Designing a minibinder against a Pseudomonas DUF3077 protein

The site posed a problem of fitting one helical surface to another. Much of it was leucine, alanine, valine and methionine, whose side chains offer shape but little hydrogen bonding, with polar glutamine, threonine and histidine scattered among them. It belonged to a DUF3077 domain-containing protein from Pseudomonas, and the binder was an 84-residue helical miniprotein. Nothing here was measured; every structure and every outcome was computed.

Target sequence: MTMKLVPDPPASTTRPDSGPTLISFEDQLNSAWDVLSCAYATAYECGDSLHGQQRNLAMAAVHLVAQAQAMLEQMIEHLPKGVGVGEGG

Starting binder: SKAELEALAKGYIDRAREIAKGDPRKEEAVEEFAKQMDDFINGPYAKALFDNKNDPDLQKFLGAELYVAFSILLEAFIFYLLAQ

Predicted starting complex, target first:
Amino acid sequence: MTMKLVPDPPASTTRPDSGPTLISFEDQLNSAWDVLSCAYATAYECGDSLHGQQRNLAMAAVHLVAQAQAMLEQMIEHLPKGVGVGEGG
Amino acid sequence: SKAELEALAKGYIDRAREIAKGDPRKEEAVEEFAKQMDDFINGPYAKALFDNKNDPDLQKFLGAELYVAFSILLEAFIFYLLAQ
Repeated sequence: MTMKLVPDPPASTTRPDSGPTLISFEDQLNSAWDVLSCAYATAYECGDSLHGQQRNLAMAAVHLVAQAQAMLEQMIEHLPKGVGVGEGG
Repeated sequence: SKAELEALAKGYIDRAREIAKGDPRKEEAVEEFAKQMDDFINGPYAKALFDNKNDPDLQKFLGAELYVAFSILLEAFIFYLLAQ
């Protein structure tokens, strides 16, 4: 399904750049992290309203999303630092 | 749906290996990522999700959400390799 239906408020977030030469790699990874945070919250809220085996299913999904977020966070941490987080060398 | 997740991961990891070919640092990162993906798919949380048949509609919903999350992670890894 296409996500190109409508430019949402601030138009930069629903459709990433089509060209890698625009150097938005860190922005792409941060956007991915935001989507995973939404998936985490959705699974967590789902499980929070459940009990028993249904809750166990939702919490398994929460843990899997959390692991994906941790892997993504390590990728962001190990990106070449072209933007001025700490200017030390 | 576990099989779908495995096929998804395999496809992206094969692409990552092609991108990393000839660069030992990238090749090492790809093999570490591939190992982590295998640990996820064969780990206790994935087993709990995919083997539980008490609520198949909930399992299908959560599995689809996980498929999307893993697609995003896999795409992010491709971008990470290209950014290196």

Each candidate was made from the working design, meaning the best one up to that point, and compared with it. All substitutions were in the binder, and residues of the target are always identified as such.

1. The variant with F to T at position 40 showed a large gain in predicted affinity. In the binder's second helix, F40 had rested against target Q67 and M71, whereas threonine touched only the glutamine. Binder M37 now reached target M71, and binder Q36 formed a hydrogen bond to target Q74, although some contacts elsewhere lapsed. The ring may have kept its neighbors from settling against the target. This candidate became the working design.

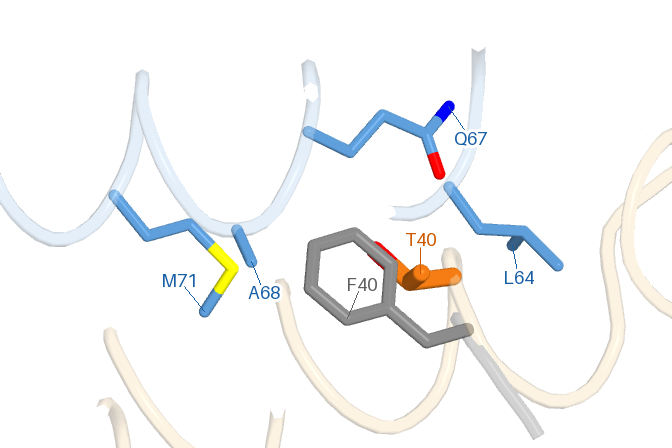
F to T at position 40, with the old side chain in gray, the new one in orange, and target L64, Q67, A68 and M71 in blue. These views use one predicted model apiece and draw its polar contacts as dashes; some don't hold up in repeat predictions, and the text doesn't count them.

2. Modeled next were T to R at position 40, N to W at position 52 and A to Y at position 83, which appeared to impair binding. R40 hydrogen-bonded to target Q67, and Y83 to the backbone of target T21. However, the bonds from binder position 52 to target Q53 and from binder Q36 to target Q74 disappeared. Renewed bulk at position 40 was one possible cause among several. The working design was kept.

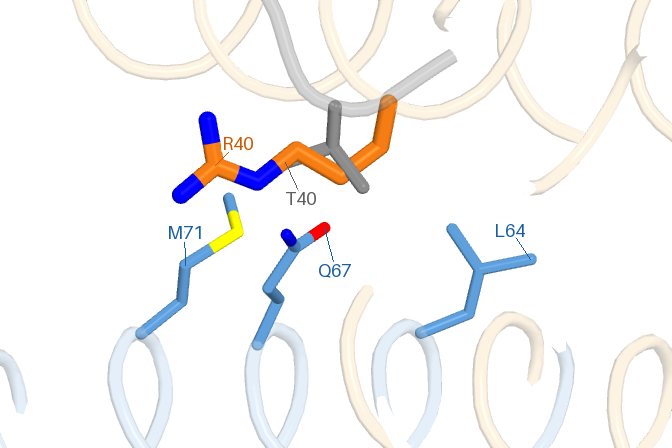
T to R at position 40, beside target L64, Q67 and M71.

3. Y to D at position 45 was expected to leave the complex about as stable as before. In the third helix, aspartate retained the tyrosine's contacts with target H63 and L64 and added a hydrogen bond to the histidine, while binder M37 and L49 lost some packing. The aromatic ring seemed dispensable, but the substitution was not adopted.

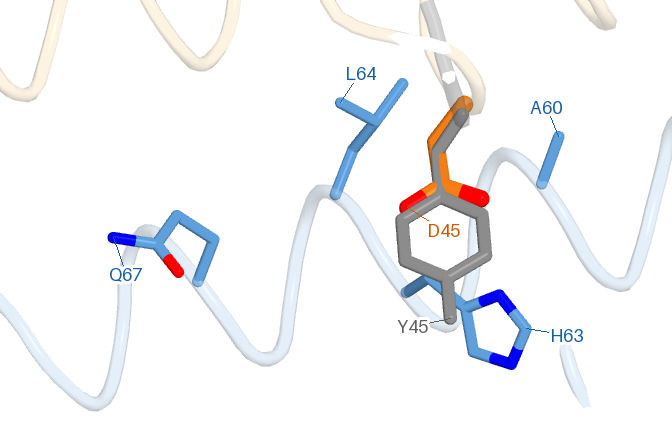
Y to D at position 45, with target A60, H63, L64 and Q67.

4. For this binder, A to G at position 46 was predicted to be neutral for binding. Alanine in the third helix had only grazed target L64, and glycine did the same. The methyl group apparently contributed little to the interface. A46 stayed.

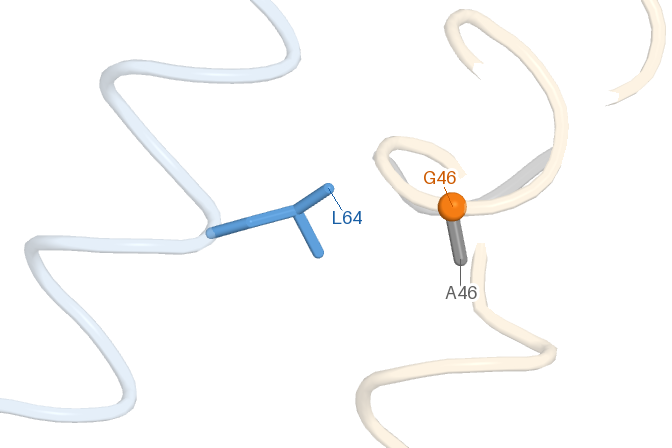
A to G at position 46, next to target L64.

5. Y to F at position 45, L to Y at position 49 and F to S at position 77 were computed to be strongly unfavorable. Previously, Y45 had touched target H63 and L64, L49 had met target L57 and L64, and F77 had covered target M75. The candidate could not be placed reliably on the target, so there were no new contacts to interpret. Hydroxyl groups at the nonpolar contacts of positions 49 and 77 were plausible suspects. None of the substitutions was retained.

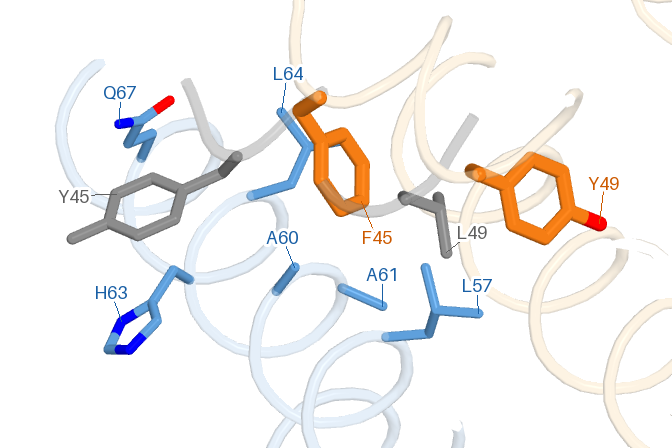
Y to F at position 45 and L to Y at position 49, with target L57, A60, A61, H63, L64 and Q67.

6. The variant with Q to K at position 36 showed essentially no change in predicted affinity. Like glutamine, lysine lay against target M71 and hydrogen-bonded to target Q74. Both have a hydrocarbon stem and a tip that donates hydrogen bonds, which probably made them interchangeable. The working design kept Q36.

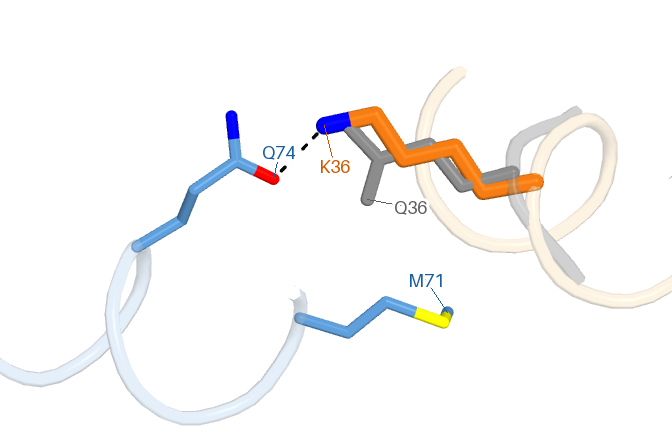
Q to K at position 36, alongside target M71 and Q74.

7. Modeled in this case was E to R at position 65, and it appeared to impair binding. Glutamate in the fourth helix had lightly brushed target A39 and T42, while arginine found no lasting partner. This small, uncharged patch offered no salt bridge and may have been a poor place for so long a charged side chain. The candidate was set aside.

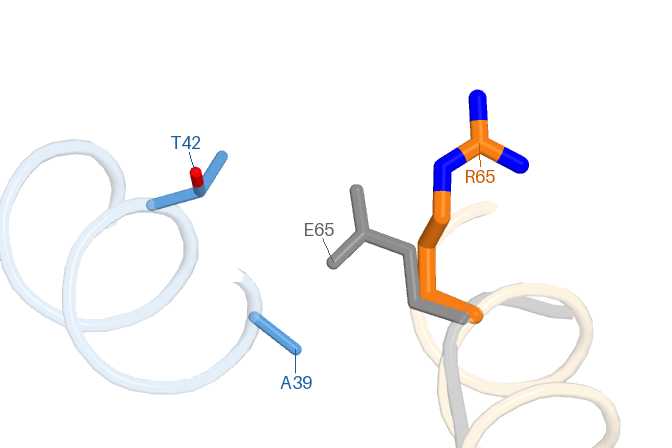
E to R at position 65, with target A39 and T42.

8. L to F at position 49 together with E to I at position 65 was expected to strengthen the complex. F49 preserved the leucine's contacts with target L57 and L64 and also covered target A60 and A61. I65 sat against target A39 and T42, which glutamate had only skimmed. Alanines leave shallow hollows on a helix, and both nonpolar replacements plausibly filled such spaces, though their contributions could not be separated. Both entered the working design.

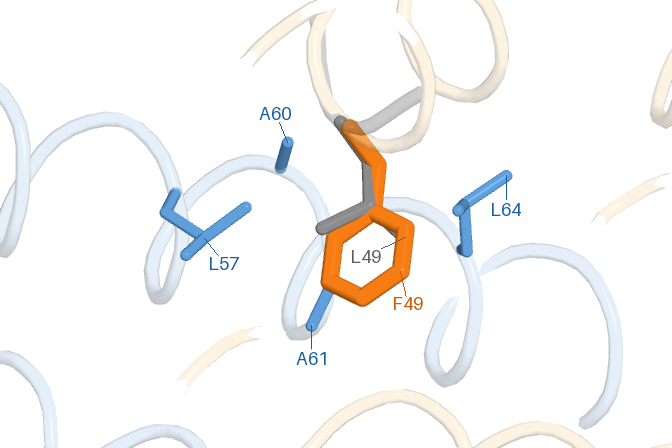
L to F at position 49, with target L57, A60, A61 and L64.

9. For this binder, A to L at position 46 with A to W at position 76 was predicted to hinder binding. Both alanines had made only glancing contacts. L46 now pressed on target L64, and W76 spread across target F25, Q28, L29, A32 and L72, while binder A83 lost touch with target F25. More contact did not mean a better fit, perhaps because the added bulk crowded closely spaced helices. Both alanines stayed.

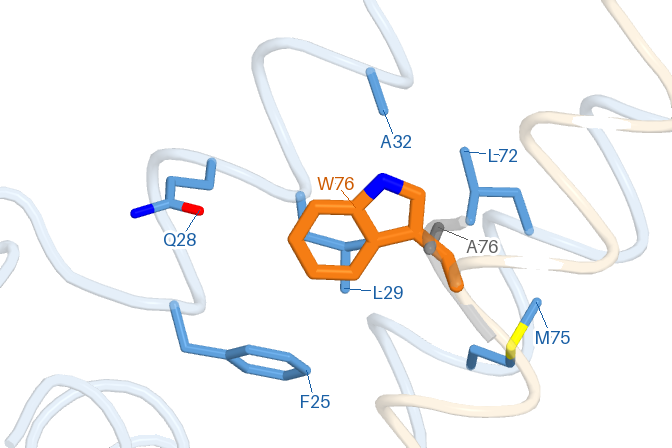
A to W at position 76, among target F25, Q28, L29, A32, L72 and M75.

10. E to A at position 28, E to S at position 32 and Y to H at position 45 had no appreciable computed effect. Binder positions 28 and 32 made no persistent contact with the target before or after. Histidine took over the tyrosine's packing against target H63 and L64, again suggesting a tolerant position. The working design was unchanged.

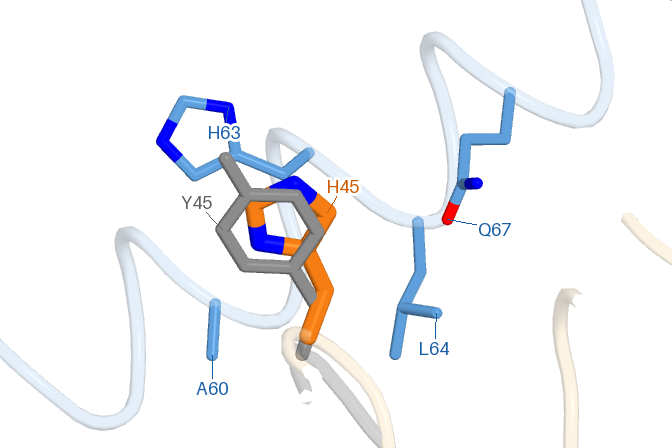
Y to H at position 45, beside target A60, H63, L64 and Q67.

11. The variant with L to V at position 58 and F to N at position 61 showed a large loss in predicted affinity. Valine kept the leucine's contact with target L57 but exchanged target Q54 for target L50. Asparagine lost the phenylalanine's light touch on target T42. These modest shifts hardly explained so large an effect. Both new residues favor helices less than those they replaced, so the fourth helix may have suffered. Neither was kept.

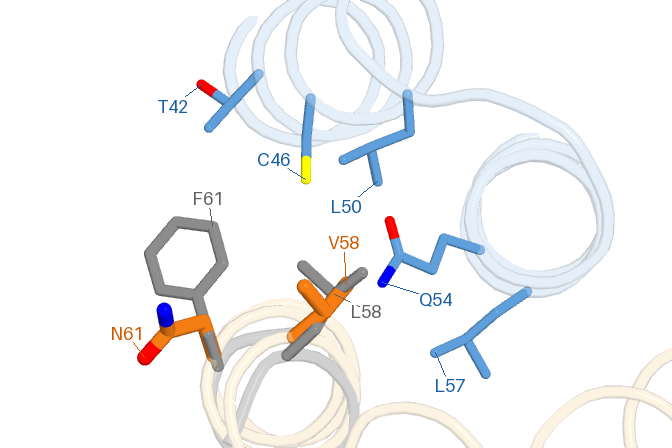
L to V at position 58 and F to N at position 61, with target T42, C46, L50, Q54 and L57.

12. When F to P at position 61 was modeled, it appeared to impair binding. The faint contact with target T42 vanished, as did a hydrogen bond from binder N52 to target Q53. Proline lacks the backbone amide hydrogen used in helical bonding, and it may have distorted the fourth helix and the preceding loop. F61 remained.

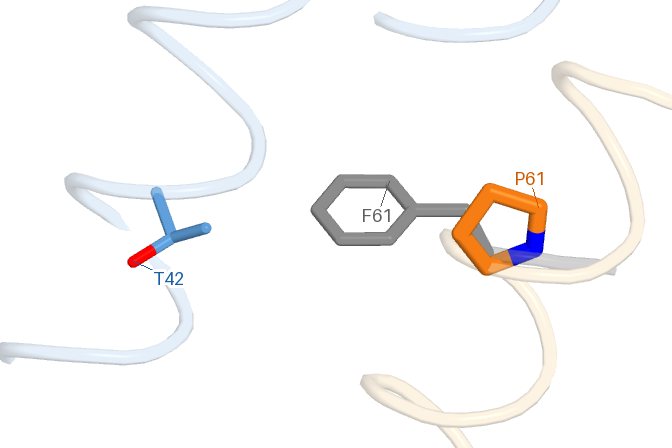
F to P at position 61, near target T42.

13. F to A at position 49, Q to R at position 59 and F to P at position 70 were expected to weaken the complex severely. F49 had covered the target from L57 to L64, Q59 had touched target L57, and F70 had lain against target L64 and A68. No trustworthy bound arrangement emerged for the candidate. Removing two rings and putting proline inside a helix could each have done harm. The working design stood.

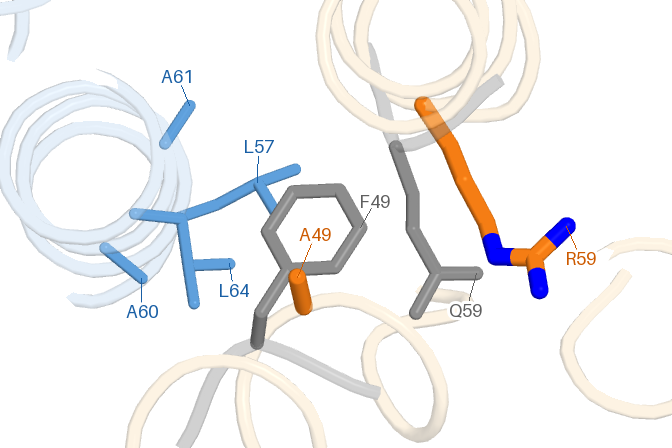
F to A at position 49 and Q to R at position 59, with target L57, A60, A61 and L64.

14. For this binder, N to S at position 54, I to A at position 72 and F to A at position 79 were predicted to help binding. S54 touched target Q53 more lightly than asparagine had. A72 gave up target L36 but still met target A32 and V35, and A79 retained the contacts with target F25 and Q28. Meanwhile, binder M37 regained target M71 and binder Y80 reached target L79. Smaller side chains may have let the helices nest more comfortably, though no substitution was tested alone. All three were carried forward.

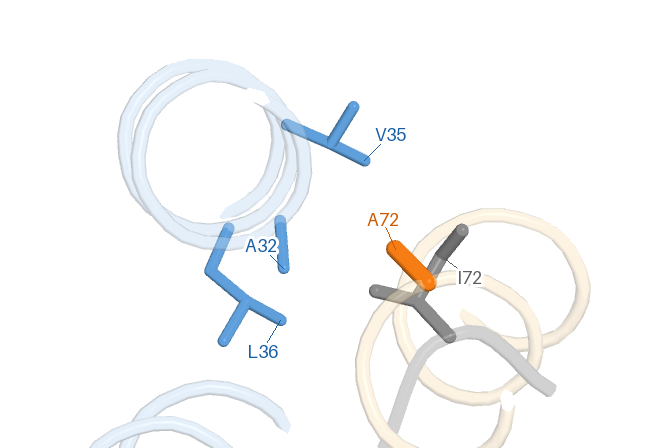
I to A at position 72, with target A32, V35 and L36.

15. E to S at position 32, this time alone, was computed to have no real effect on binding. Neither side chain held a contact with the target, so this part of the second helix probably had little influence on the interface. E32 was retained.

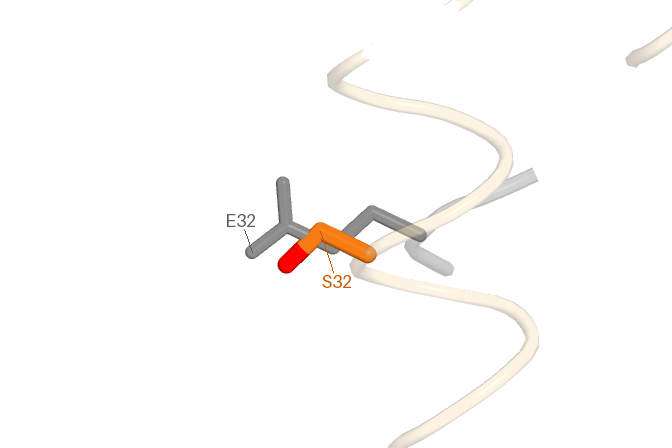
E to S at position 32, with no target residue near enough to be drawn.

16. The variant with S to R at position 54 had about the same predicted affinity. Serine had skimmed target Q53 and Q54, whereas arginine leaned against the first of these. The loop presumably left room for a long side chain with its charge in water. The working design kept S54.

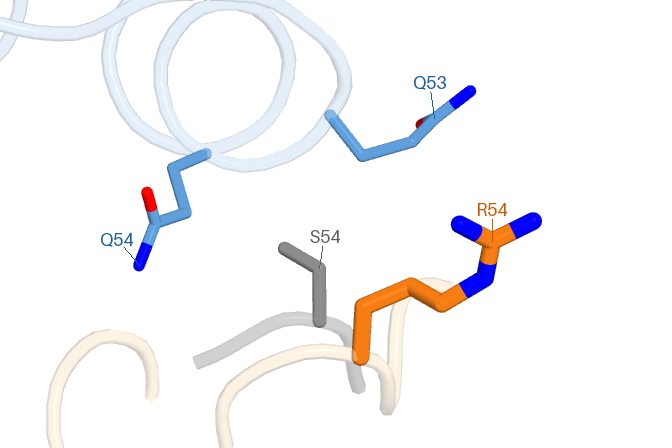
S to R at position 54, beside target Q53 and Q54.

17. Modeled together, Y to L at position 45, F to I at position 49 and I to V at position 65 appeared to leave binding unaffected. L45 still met target H63 and L64, trading target Q67 for target A60. I49 covered only target A60 and A61, and V65 only target A39. Binder N52 lost its hydrogen bonds to target Q53, while binder F61 gained target C46. Keeping nonpolar cover over the target's alanines may have been sufficient. The candidate was not adopted.

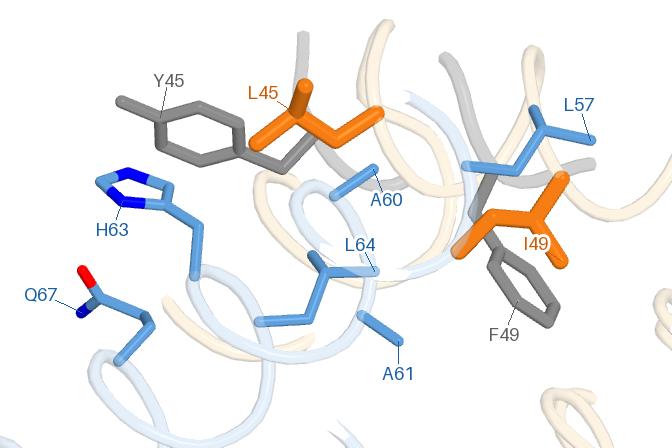
F to I at position 49 and Y to L at position 45, with target L57, A60, A61, H63, L64 and Q67.

18. F to D at position 49, L to V at position 58 and L to F at position 82 were expected to weaken the complex greatly. Of the broad patch under F49, aspartate only grazed target L57. V58 left target Q54 and L57 for target L50, F82 lost the leucine's slight contact with target T21, and binder N52 disengaged. A carboxylate facing nonpolar surface was a likely cost, but V58 had also appeared in candidate 11, so the blame could not be assigned. All three were discarded.

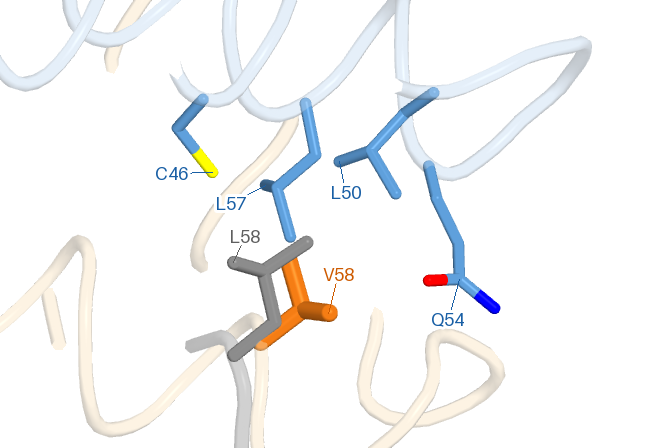
L to V at position 58, with target C46, L50, Q54 and L57.

19. For this binder, Y to D at position 45, now in the updated working design, was again predicted to be neutral. Tyrosine had rested on target H63, L64 and Q67. Aspartate packed against the first two and hydrogen-bonded to target H63 and Q67. The new bonds may only have repaid the cost of drawing a charge away from water. Y45 stayed.

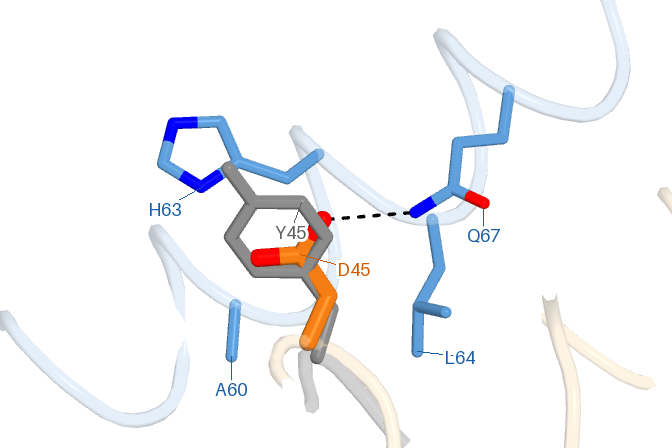
Y to D at position 45, alongside target A60, H63, L64 and Q67.

The best design overall was candidate 14, which differed from the start by T40, F49, S54, I65, A72 and A79. It was predicted to bind far better than the starting binder, and its interface was modeled with confidence.

Final binder: SKAELEALAKGYIDRAREIAKGDPRKEEAVEEFAKQMDDTINGPYAKAFFDNKSDPDLQKFLGAILYVAFSALLEAFIAYLLAQ

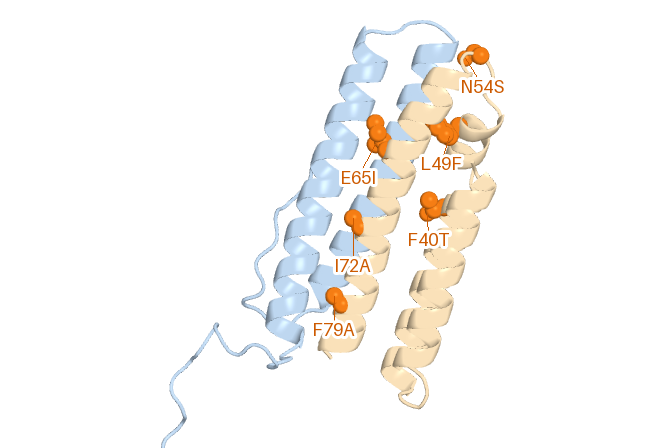
The whole final complex, with the target in pale blue, the binder in pale orange and the side chains that differ from the start as orange spheres.

The predictions favored a largely nonpolar face with side chains sized to the surface opposite. Binder position 49 suited a hydrophobic residue over target A60 and A61, and position 65 a branched aliphatic one at target A39. Phenylalanine and isoleucine served as a pair, as did isoleucine and valine. The fourth helix carried much of the remaining interface, with L58, L62, L66, F70, L73, F77 and Y80 running along the target from Q54 to L79, although none of these was varied alone.

Elsewhere the predictions favored small residues: threonine at position 40 opposite target Q67 and, on the evidence of combined substitutions, alanines at positions 72, 76 and 79. Position 36 accepted either glutamine or lysine as a partner for target Q74, and positions 32, 45 and 54 tolerated quite different chemistry.

The models argued against phenylalanine at position 40, arginine at position 65 and proline in the fourth helix. Less certainly, because other substitutions came with them, they also disfavored a small or polar residue at position 49, valine at position 58 and tryptophan at position 76. Added hydrogen bonds did not reliably improve predicted binding, and the favored designs covered the target's nonpolar patches without apparent crowding.